The target, labelled glyoxalase I from Gammaproteobacteria and possibly just one domain of it: MKTSDPQENAVKKLLSELEVELRRQNLWESAPPSSHQLSSTEPFCVDTLSLPQWLQWIFIPRIKAIMDGGGVLPSNCEIAPYAEQVLPEVPEYTDRVQNLIEKIDTKLS
Our starting binder, an antibody Fv with a heavy and a light chain: VH: QVQLQQSGSELVRPGASVKLSCKASGYGFTFQTLHWVKQRPGQGLEWIGTIGPLFGEVYYDEKFKNKATLTVDTSSSTAFMQLSSLTSEDSAVYFCTRRILPPRKRTTFYYWGQGTLVTVSA VL: QAVVTQESALTTSPGETVTLTCRSSTGVEGLGKRVNWVQEKPDHFFTGLIGDAINRFPGVPARFSGSLIGHKAALTITGAQTEDESVYFCALLIPGQLVFGGGTKLTVL

Backbone model:
Amino acid sequence: MKTSDPQENAVKKLLSELEVELRRQNLWESAPPSSHQLSSTEPFCVDTLSLPQWLQWIFIPRIKAIMDGGGVLPSNCEIAPYAEQVLPEVPEYTDRVQNLIEKIDTKLS
Amino acid sequence: QVQLQQSGSELVRPGASVKLSCKASGYGFTFQTLHWVKQRPGQGLEWIGTIGPLFGEVYYDEKFKNKATLTVDTSSSTAFMQLSSLTSEDSAVYFCTRRILPPRKRTTFYYWGQGTLVTVSA
Amino acid sequence: QAVVTQESALTTSPGETVTLTCRSSTGVEGLGKRVNWVQEKPDHFFTGLIGDAINRFPGVPARFSGSLIGHKAALTITGAQTEDESVYFCALLIPGQLVFGGGTKLTVL
Repeated sequence: MKTSDPQENAVKKLLSELEVELRRQNLWESAPPSSHQLSSTEPFCVDTLSLPQWLQWIFIPRIKAIMDGGGVLPSNCEIAPYAEQVLPEVPEYTDRVQNLIEKIDTKLS
Repeated sequence: QVQLQQSGSELVRPGASVKLSCKASGYGFTFQTLHWVKQRPGQGLEWIGTIGPLFGEVYYDEKFKNKATLTVDTSSSTAFMQLSSLTSEDSAVYFCTRRILPPRKRTTFYYWGQGTLVTVSA
Repeated sequence: QAVVTQESALTTSPGETVTLTCRSSTGVEGLGKRVNWVQEKPDHFFTGLIGDAINRFPGVPARFSGSLIGHKAALTITGAQTEDESVYFCALLIPGQLVFGGGTKLTVL
């Protein structure tokens, strides 16, 4: 069993921390968005999803699937600049989600 | 600085295949949407297909689903379109165009490649 | 399938205000943030003008503006100039599709 990829280990830890923080802030949903919303081809699904929804229903599961399948992680994601603009409008927002996103961007750069 | 660099023009025979490339720079490739578009001489624009962000899901117009194959190489930030079973009706300029969400913006913008001329000649 | 309809040709004069329109067969649903305007200059040089119906791309002259009027999207050129003589395409982004109008040839005499 290989646990020696430092990038993947760091990303797994950050995604787990992000999920915990989204749950703490009541930003983690129990029911998925519609299939129409999930099929958006816009970056970050900006037309159909909020950023917490995109993180929960698109980003986290897809990054995990890539790592589980031995695929290549994305680079230059630039989630943090987008998050800086939209997260302050989310009820219950705190800086902790933004900070975790910045760390994820760094590990995926 | 967003750049889309497309491969050079192609002169090919009927029945052959050709693979066109579109190299993207400036922003993260996996979080951008990339479209392929056909323009025949003196004609309007036809959408061929789309490579979606993150997982590279591919969507085709019905007219092109048996003509075009879209792929991506994320390590080189390059998208590809293979056109098969070429006929004279495939002679056109082919564009890649990229929808980007610029840093600190909420709106996407289109950026266009320079186009690749494909000429199918007997 | 959505169909996007544009005027085939319009003629204006330098200094005049001209409005190009774009209608979707799917009505209002297709026109919101999903309308984009693209200019084709000579030698197949395409440049984006307007994104999300109203947002002018960086470097696009202020005389170009986008709007939604009734059930149509509109591109207005206030104070047309001779270099504005071009073909203008309306593009409608739908999940999993990109639909172009037929293009409007603008002549400036």

Everything here comes from computation: the structures are predicted, the binding outcomes are inferred from them, and nothing has been measured. Numbering runs sequentially along each chain. Binder residues always carry the word heavy or light; a residue without it belongs to the target.

Now the site. One stretch of loop runs from Ser40 to Thr48, another from Pro74 to Glu78. Beside them sit helices that offer Trp54, Ile58, Phe59, Arg62 and Ile66 on one side, and Pro81, Tyr82, Glu84, Gln85 and Glu89 on another. So the binder faces greasy patches, several acids and one prominent arginine. In the starting model, heavy CDR-H1 and CDR-H2 cover the loops and the first helix, the arginine-rich heavy CDR-H3 reaches the acidic helix, and the light chain touches the edge near His36, Ser39 and Glu42. We try swaps one mutant at a time, always against the template, meaning the best design so far.

## Light L93W

Light Leu93 sits in CDR-L3 and packs against Glu42. The swap replaces it with a much larger aromatic side chain. The mutant scores about level with the template, which stays as it is. In the model, light Trp93 keeps Glu42, adds a hydrogen bond to it and also reaches Thr41. The extra contacts bring no visible gain, and they don't tell us why.

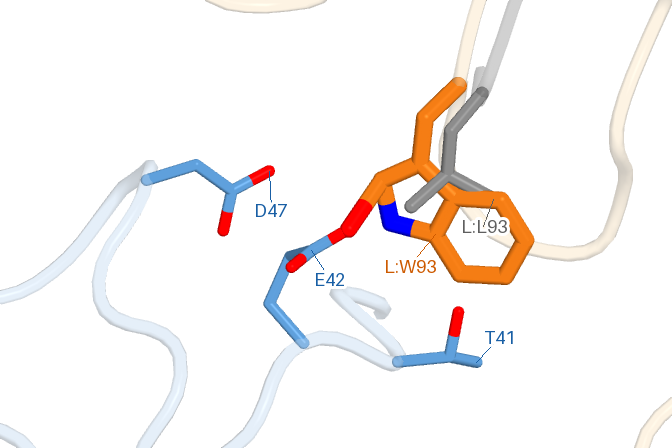
Light L93W beside Thr41, Glu42 and Asp47, with the old side chain in gray, the new one in orange and the target's residues in blue. In every panel, a dashed line is a polar contact in that particular model; the text counts only contacts that most of the models share.

## Heavy R104Y with heavy R106G

Both swaps fall in CDR-H3. Heavy Arg104 packs on Pro81 and Gln85 and forms a salt bridge with Glu84. Heavy Arg106 pairs with Glu89, packs on Val86 and hydrogen-bonds to the backbone of Gln85. The mutant is predicted to bind worse, and the template holds. The model gives no trustworthy placement for either new residue, so there are no new contacts to read. A likely reason is that two positive charges facing two acids are gone, though we can't divide the blame between them.

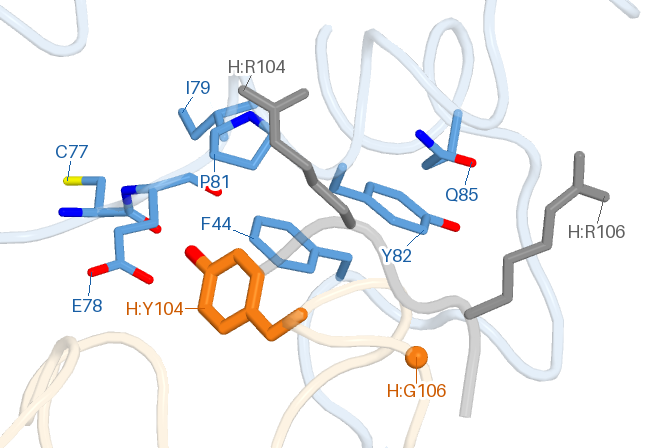
Heavy R104Y and R106G, laid onto the earlier design's pose, near Pro81, Tyr82 and Gln85.

## Heavy T33N with heavy E57W

Heavy Thr33, in CDR-H1, packs on Thr41 and hydrogen-bonds to its backbone. Heavy Glu57, in CDR-H2, only grazes Arg62. This double mutant scores far below the template, so neither swap is kept. Again the model can't place the new side chains with confidence. Tryptophan is bulky and has no charge to offer Arg62, which may matter, but the pair leaves the cause open.

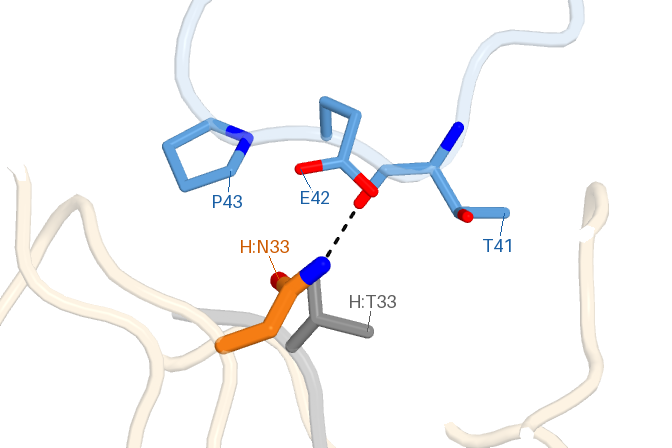
Heavy T33N near Thr41, Glu42 and Pro43.

## Heavy E57D

Back to heavy Glu57 with its light touch on Arg62, this time alone. Aspartate keeps the negative charge on a shorter side chain. The mutant is predicted to bind much better, and heavy Asp57 becomes part of the template. It now forms a salt bridge with Arg62, and that opposite-charge pairing probably accounts for much of the gain. The neighbours shift too: heavy Thr30 hydrogen-bonds to the backbone of Cys77, heavy Leu54 packs on Cys77, and heavy Phe31 trades Trp54 and Cys77 for Glu78.

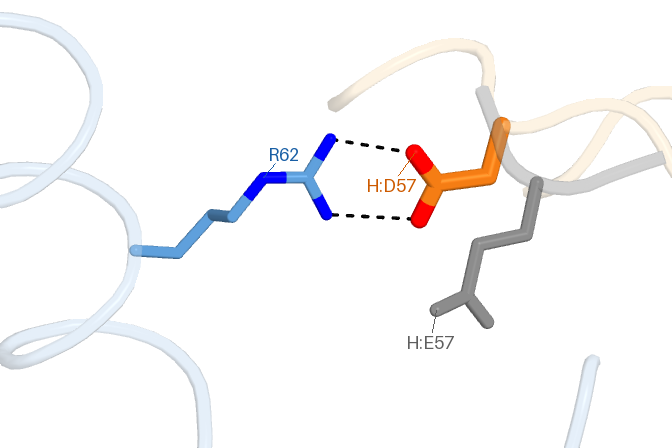
Heavy E57D facing Arg62.

## Heavy G52H

Heavy Gly52, in CDR-H2, has no steady contact with the target. The swap puts an imidazole ring where there was no side chain at all. The modelled interaction gets far weaker, and glycine stays in the template. Heavy His52 just brushes Thr41. Around it, heavy Phe31 swings back to Trp54, Phe59 and Cys77, while heavy Thr30 loses its hydrogen bond to Cys77 and heavy Pro53 loses Pro43. The added bulk may disturb the loop, but the contacts alone don't explain so large a drop.

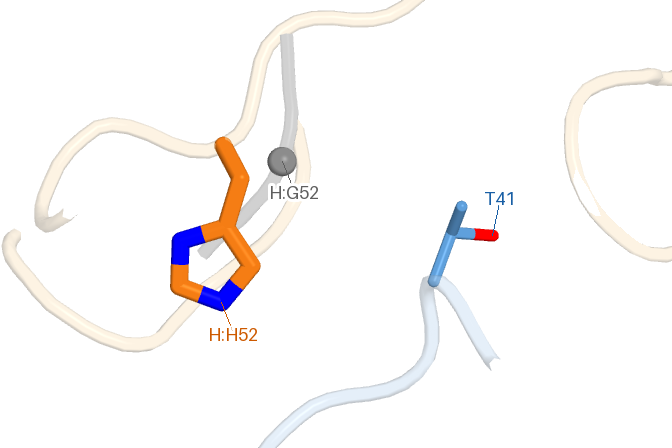
Heavy G52H close to Thr41.

## Heavy L101A with heavy R106F

Two CDR-H3 swaps together. Heavy Leu101 packs on Pro43, Phe44 and Tyr82; heavy Arg106 packs on Val86 and holds its salt bridge with Glu89. The mutant ranks far below the template, which doesn't change. Heavy Ala101 has no steady contact left, and heavy Phe106 packs on Val46 instead. Heavy Thr30 also lets go of Cys77, and heavy Thr33 no longer packs on Thr41. Lost greasy surface and lost charge are both plausible causes, and this mutant can't separate them.

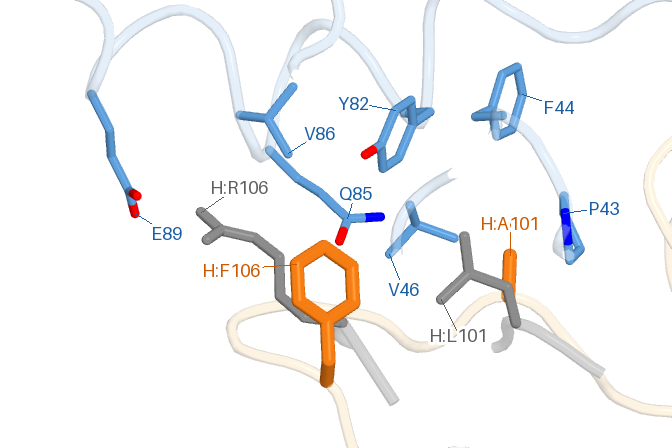
Heavy L101A and R106F among Pro43, Phe44, Val46, Tyr82 and Glu89.

## Light P95D

Light Pro95, in CDR-L3, packs on His36 and Ser39. The swap brings in a charged side chain. The predicted binding is worse, and proline remains. Light Asp95 makes only slight contact with His36 and none with Ser39. Across the interface, heavy Thr30 moves its hydrogen bond from the backbone of Cys77 to that of Ser75, and heavy Thr33 stops packing on Thr41. Probably a polar, charged group is a poor substitute for proline's nonpolar surface here.

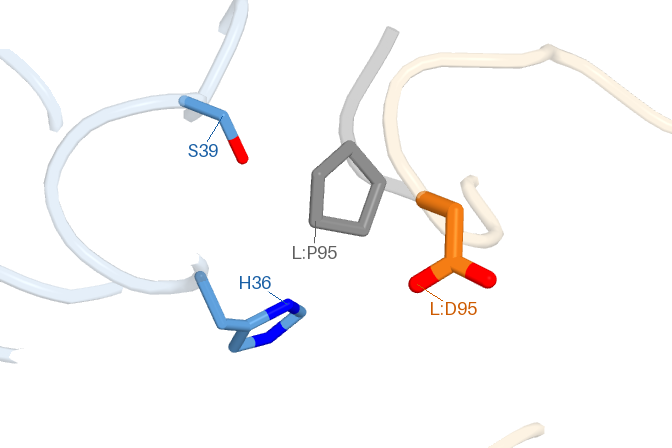
Light P95D beside His36 and Ser39.

## Heavy T33L

Heavy Thr33 returns on its own, still packing on Thr41 and hydrogen-bonding to its backbone. Leucine is larger and purely greasy. This mutant is predicted to bind far worse, so threonine stays. The model offers no reliable placement for heavy Leu33. The simplest inference is that leucine's side chain can't make the hydrogen bond that threonine makes.

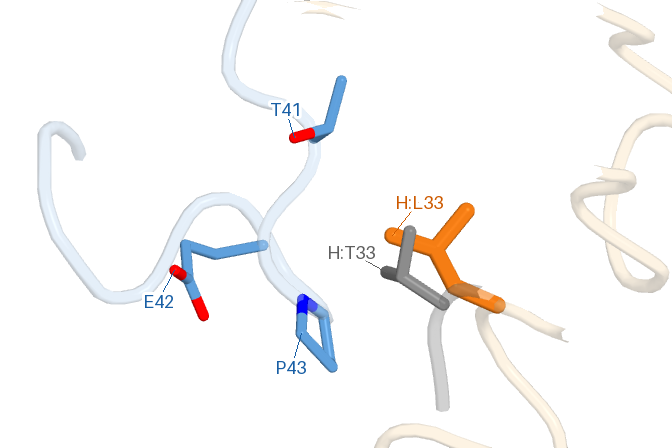
Heavy T33L near Thr41, Glu42 and Pro43.

## Heavy R104I

In the current template's pose, heavy Arg104 packs on Gln85, and its backbone hydrogen-bonds to the same residue. Isoleucine removes the charge and much of the reach. The mutant scores below the template, and arginine is kept. Heavy Ile104 hardly meets Gln85. Heavy Thr30 slides from Cys77 to Asn76, heavy Phe31 packs on Trp54, the backbone of heavy Gly28 bonds to Glu78, and heavy Pro53 loses Pro43. The likely cost is a charged side chain in an acidic neighbourhood.

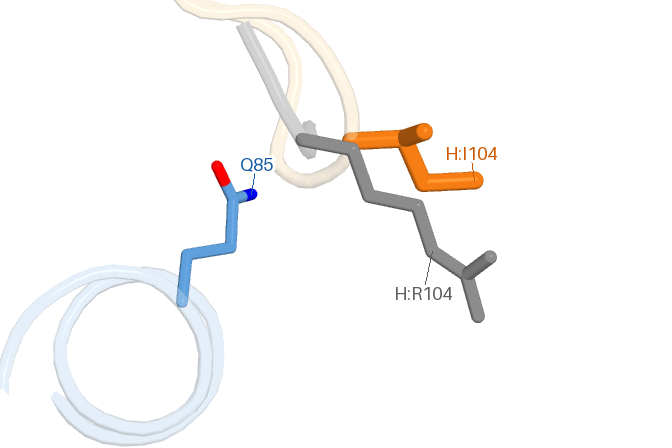
Heavy R104I next to Gln85.

## Heavy F55L with light R34A

Heavy Phe55, in CDR-H2, packs on Phe59, Arg62, Ile63 and Ile66. Light Arg34, in CDR-L1, has no steady contact in this template. The double mutant is predicted to bind far worse, and both original residues stay. Heavy Leu55 packs on Ile58 and Arg62, with a backbone hydrogen bond to Arg62, but gives up Phe59, Ile63 and Ile66. Light Ala34 touches nothing steadily, as before. The contacts point toward the lost aromatic ring at heavy 55, though the pair doesn't prove it.

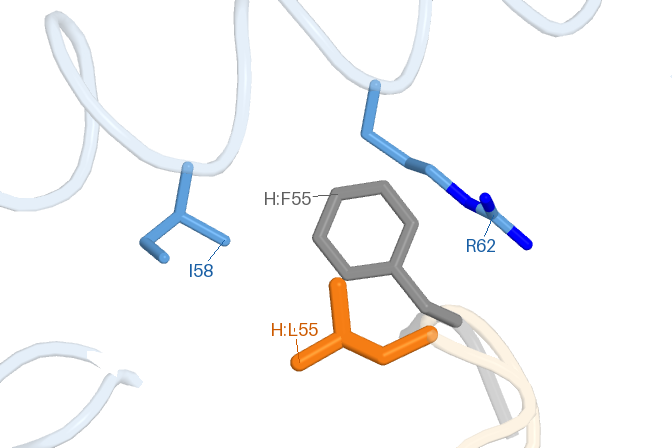
Heavy F55L near Ile58 and Arg62, with the old binder laid onto the new pose.

## Heavy L101V

Heavy Leu101 packs on Pro43, Phe44 and Tyr82. Valine is also greasy, just smaller. On its own, this swap makes the modelled interaction weaker, and leucine keeps its place. Heavy Val101 still packs on Pro43 and picks up Val46, but loses the two aromatic residues, Phe44 and Tyr82. The shorter side chain probably fills the space less well.

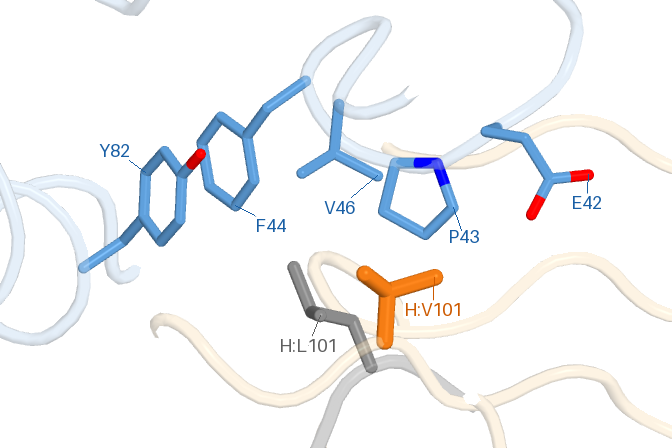
Heavy L101V among Pro43, Phe44, Val46 and Tyr82.

## Heavy T30D with heavy R99T

Heavy Thr30, in CDR-H1, packs on Phe44 and Cys77 and hydrogen-bonds to the backbone of Cys77. Heavy Arg99, in CDR-H3, packs on Glu42 and forms a salt bridge with it. The mutant is predicted to bind better, and both swaps enter the template. Heavy Asp30 hydrogen-bonds to Ser75, while heavy Thr99 just skims Glu42 and Pro43. Heavy Phe31 gains Cys77 and heavy Arg104 gains Pro81. The new Ser75 bond may help, but a salt bridge is lost as well, and the contacts don't say which swap matters.

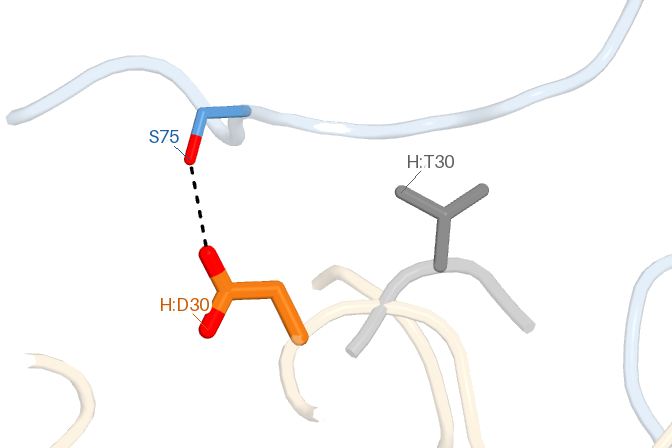
Heavy T30D reaching Ser75, with the old binder laid onto the new pose.

## Heavy L54P with heavy R104Y

Heavy Leu54, in CDR-H2, packs on Trp54, Phe59, Pro74 and Cys77. Heavy Arg104 packs on Pro81 and Gln85 and pairs with Glu84. With both replaced, the mutant scores far below the template, which stands. Neither new residue gets a dependable placement. Tyrosine can't supply arginine's charge, and proline is a smaller greasy group than leucine; either could contribute.

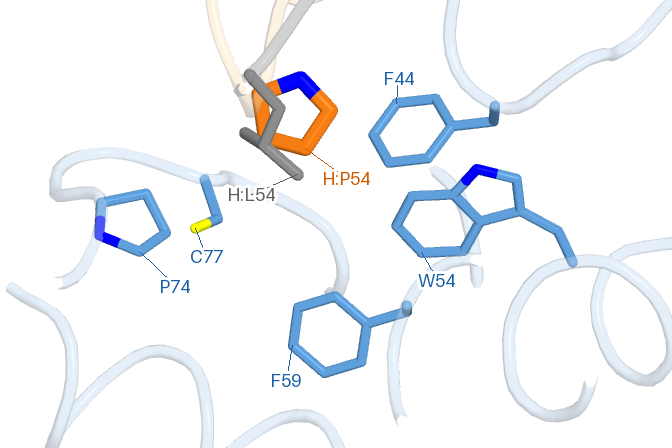
Heavy L54P near Phe44, Trp54, Phe59, Pro74 and Cys77.

## Heavy R104M

Heavy Arg104 once more, with the same packing and the same salt bridge to Glu84. Methionine is long and flexible but uncharged. The prediction is much worse binding, and arginine stays. Heavy Met104 finds no steady partner; heavy Asp30 loses Ser75, and heavy Arg106 loses its bond to the backbone of Gln85. Length without charge is apparently not enough.

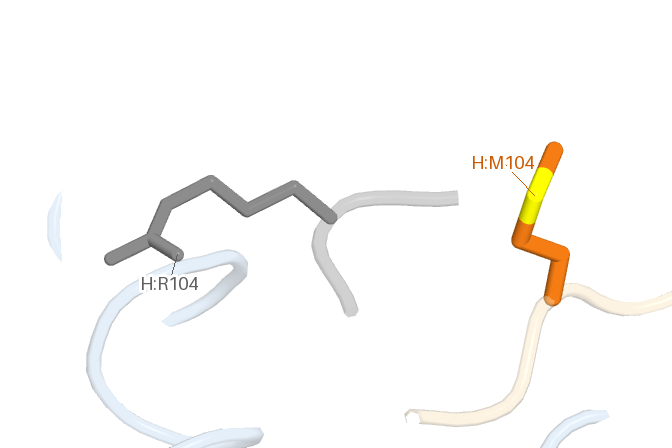
Heavy R104M, with the old binder laid onto the new pose and no target residue close enough to be drawn.

## Heavy F31R with heavy R104L

Heavy Phe31, in CDR-H1, packs on Cys77, and heavy Arg104 keeps its place against Pro81, Gln85 and Glu84. The double mutant is predicted to bind far worse, and the template is unchanged. Heavy Arg31 only skirts Ser75 and Asn76, and heavy Leu104 has no steady contact. Heavy Asp30 loses Ser75, while heavy Thr33 and heavy Pro53 leave Thr41. Losing the charge at heavy 104 is a likely factor; the share due to heavy 31 stays unknown.

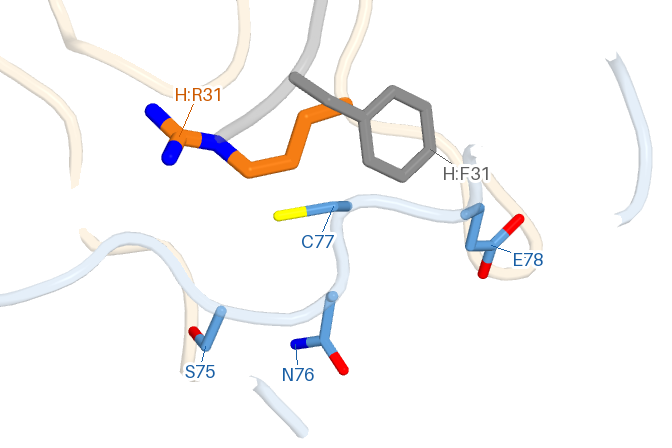
Heavy F31R near Ser75, Asn76, Cys77 and Glu78.

## Heavy P53V

Heavy Pro53, in CDR-H2, packs on Thr41 and Pro43. Valine is nonpolar too, but without the ring. The mutant ranks below the template, so proline stays. Heavy Val53 keeps no steady contact. Heavy Asp30 packs on Ser75 and heavy Phe31 on Trp54 and Ile79, but heavy Leu54 loses Phe59 and Cys77. Since both side chains are greasy, shape seems a better explanation than polarity.

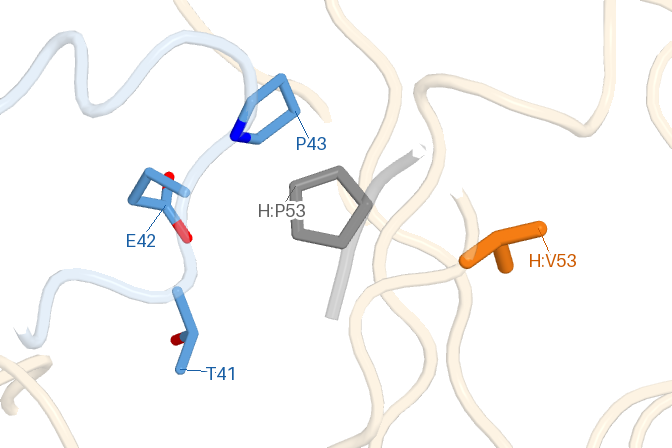
Heavy P53V near Thr41, Glu42 and Pro43.

## Heavy F31N

Heavy Phe31 still packs on Cys77. Asparagine trades the aromatic ring for a smaller polar group. This mutant is predicted to bind better, and heavy Asn31 joins the template. It hydrogen-bonds to the backbone of Cys77, and heavy Asp30 now also packs on Ser75. In return, heavy Leu54 lets go of Phe59 and heavy Phe55 of Ile63. A polar side chain that can bond to the loop backbone plausibly outweighs that lost packing.

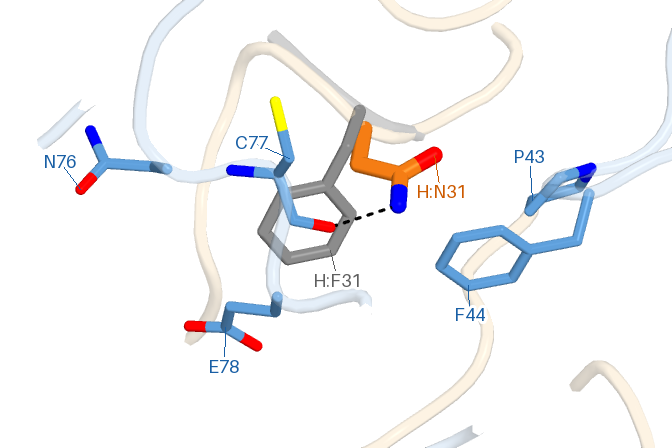
Heavy F31N beside Phe44, Asn76, Cys77 and Glu78.

## What this target wants

The best design overall carries heavy T30D, F31N, E57D and R99T, and is predicted to bind far better than the start: VH: QVQLQQSGSELVRPGASVKLSCKASGYGFDNQTLHWVKQRPGQGLEWIGTIGPLFGDVYYDEKFKNKATLTVDTSSSTAFMQLSSLTSEDSAVYFCTRTILPPRKRTTFYYWGQGTLVTVSA VL: QAVVTQESALTTSPGETVTLTCRSSTGVEGLGKRVNWVQEKPDHFFTGLIGDAINRFPGVPARFSGSLIGHKAALTITGAQTEDESVYFCALLIPGQLVFGGGTKLTVL

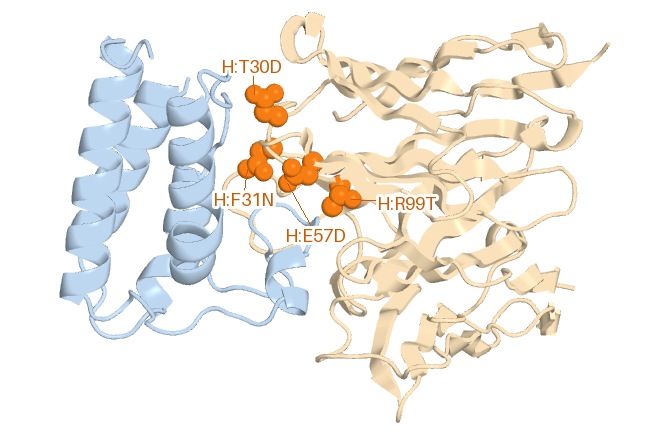
The whole final complex, target in pale blue and binder in pale orange, with the side chains that differ from the start as orange spheres.

The predictions favor a binder that matches each patch with its own chemistry. Against Arg62, they favor a short acid at heavy 57: aspartate makes the salt bridge that glutamate misses. Against Glu84, they favor arginine at heavy 104; every uncharged replacement scores lower, including isoleucine and methionine on their own. Heavy Arg106 bonds with Glu89 and Gln85 and looks worth keeping, but it was only ever changed alongside another residue.

For the loop from Pro74 to Glu78, small polar side chains suit heavy CDR-H1. Asparagine at heavy 31 has support on its own; aspartate at heavy 30 arrived with heavy R99T, so its credit is shared. At Thr41, keep heavy Thr33, which bonds to the backbone, and avoid leucine there. Asparagine there also did badly, but only alongside heavy E57W.

The greasy positions want good fit as well as greasiness. Heavy Leu101 does better than valine against Phe44 and Tyr82, and heavy Pro53 better than valine against Thr41 and Pro43. Heavy Phe55 covers Phe59, Arg62 and Ile66, and heavy Leu54 covers Trp54, Pro74 and Cys77; both look important, though each was tested only in a pair. On the light chain, keep Pro95 against His36 and Ser39 rather than a charge, while light 93 tolerates either leucine or tryptophan. Leave heavy Gly52 without a side chain. One loose end remains: light Asp52 sits near Glu42 with the same charge, an untested spot to examine next.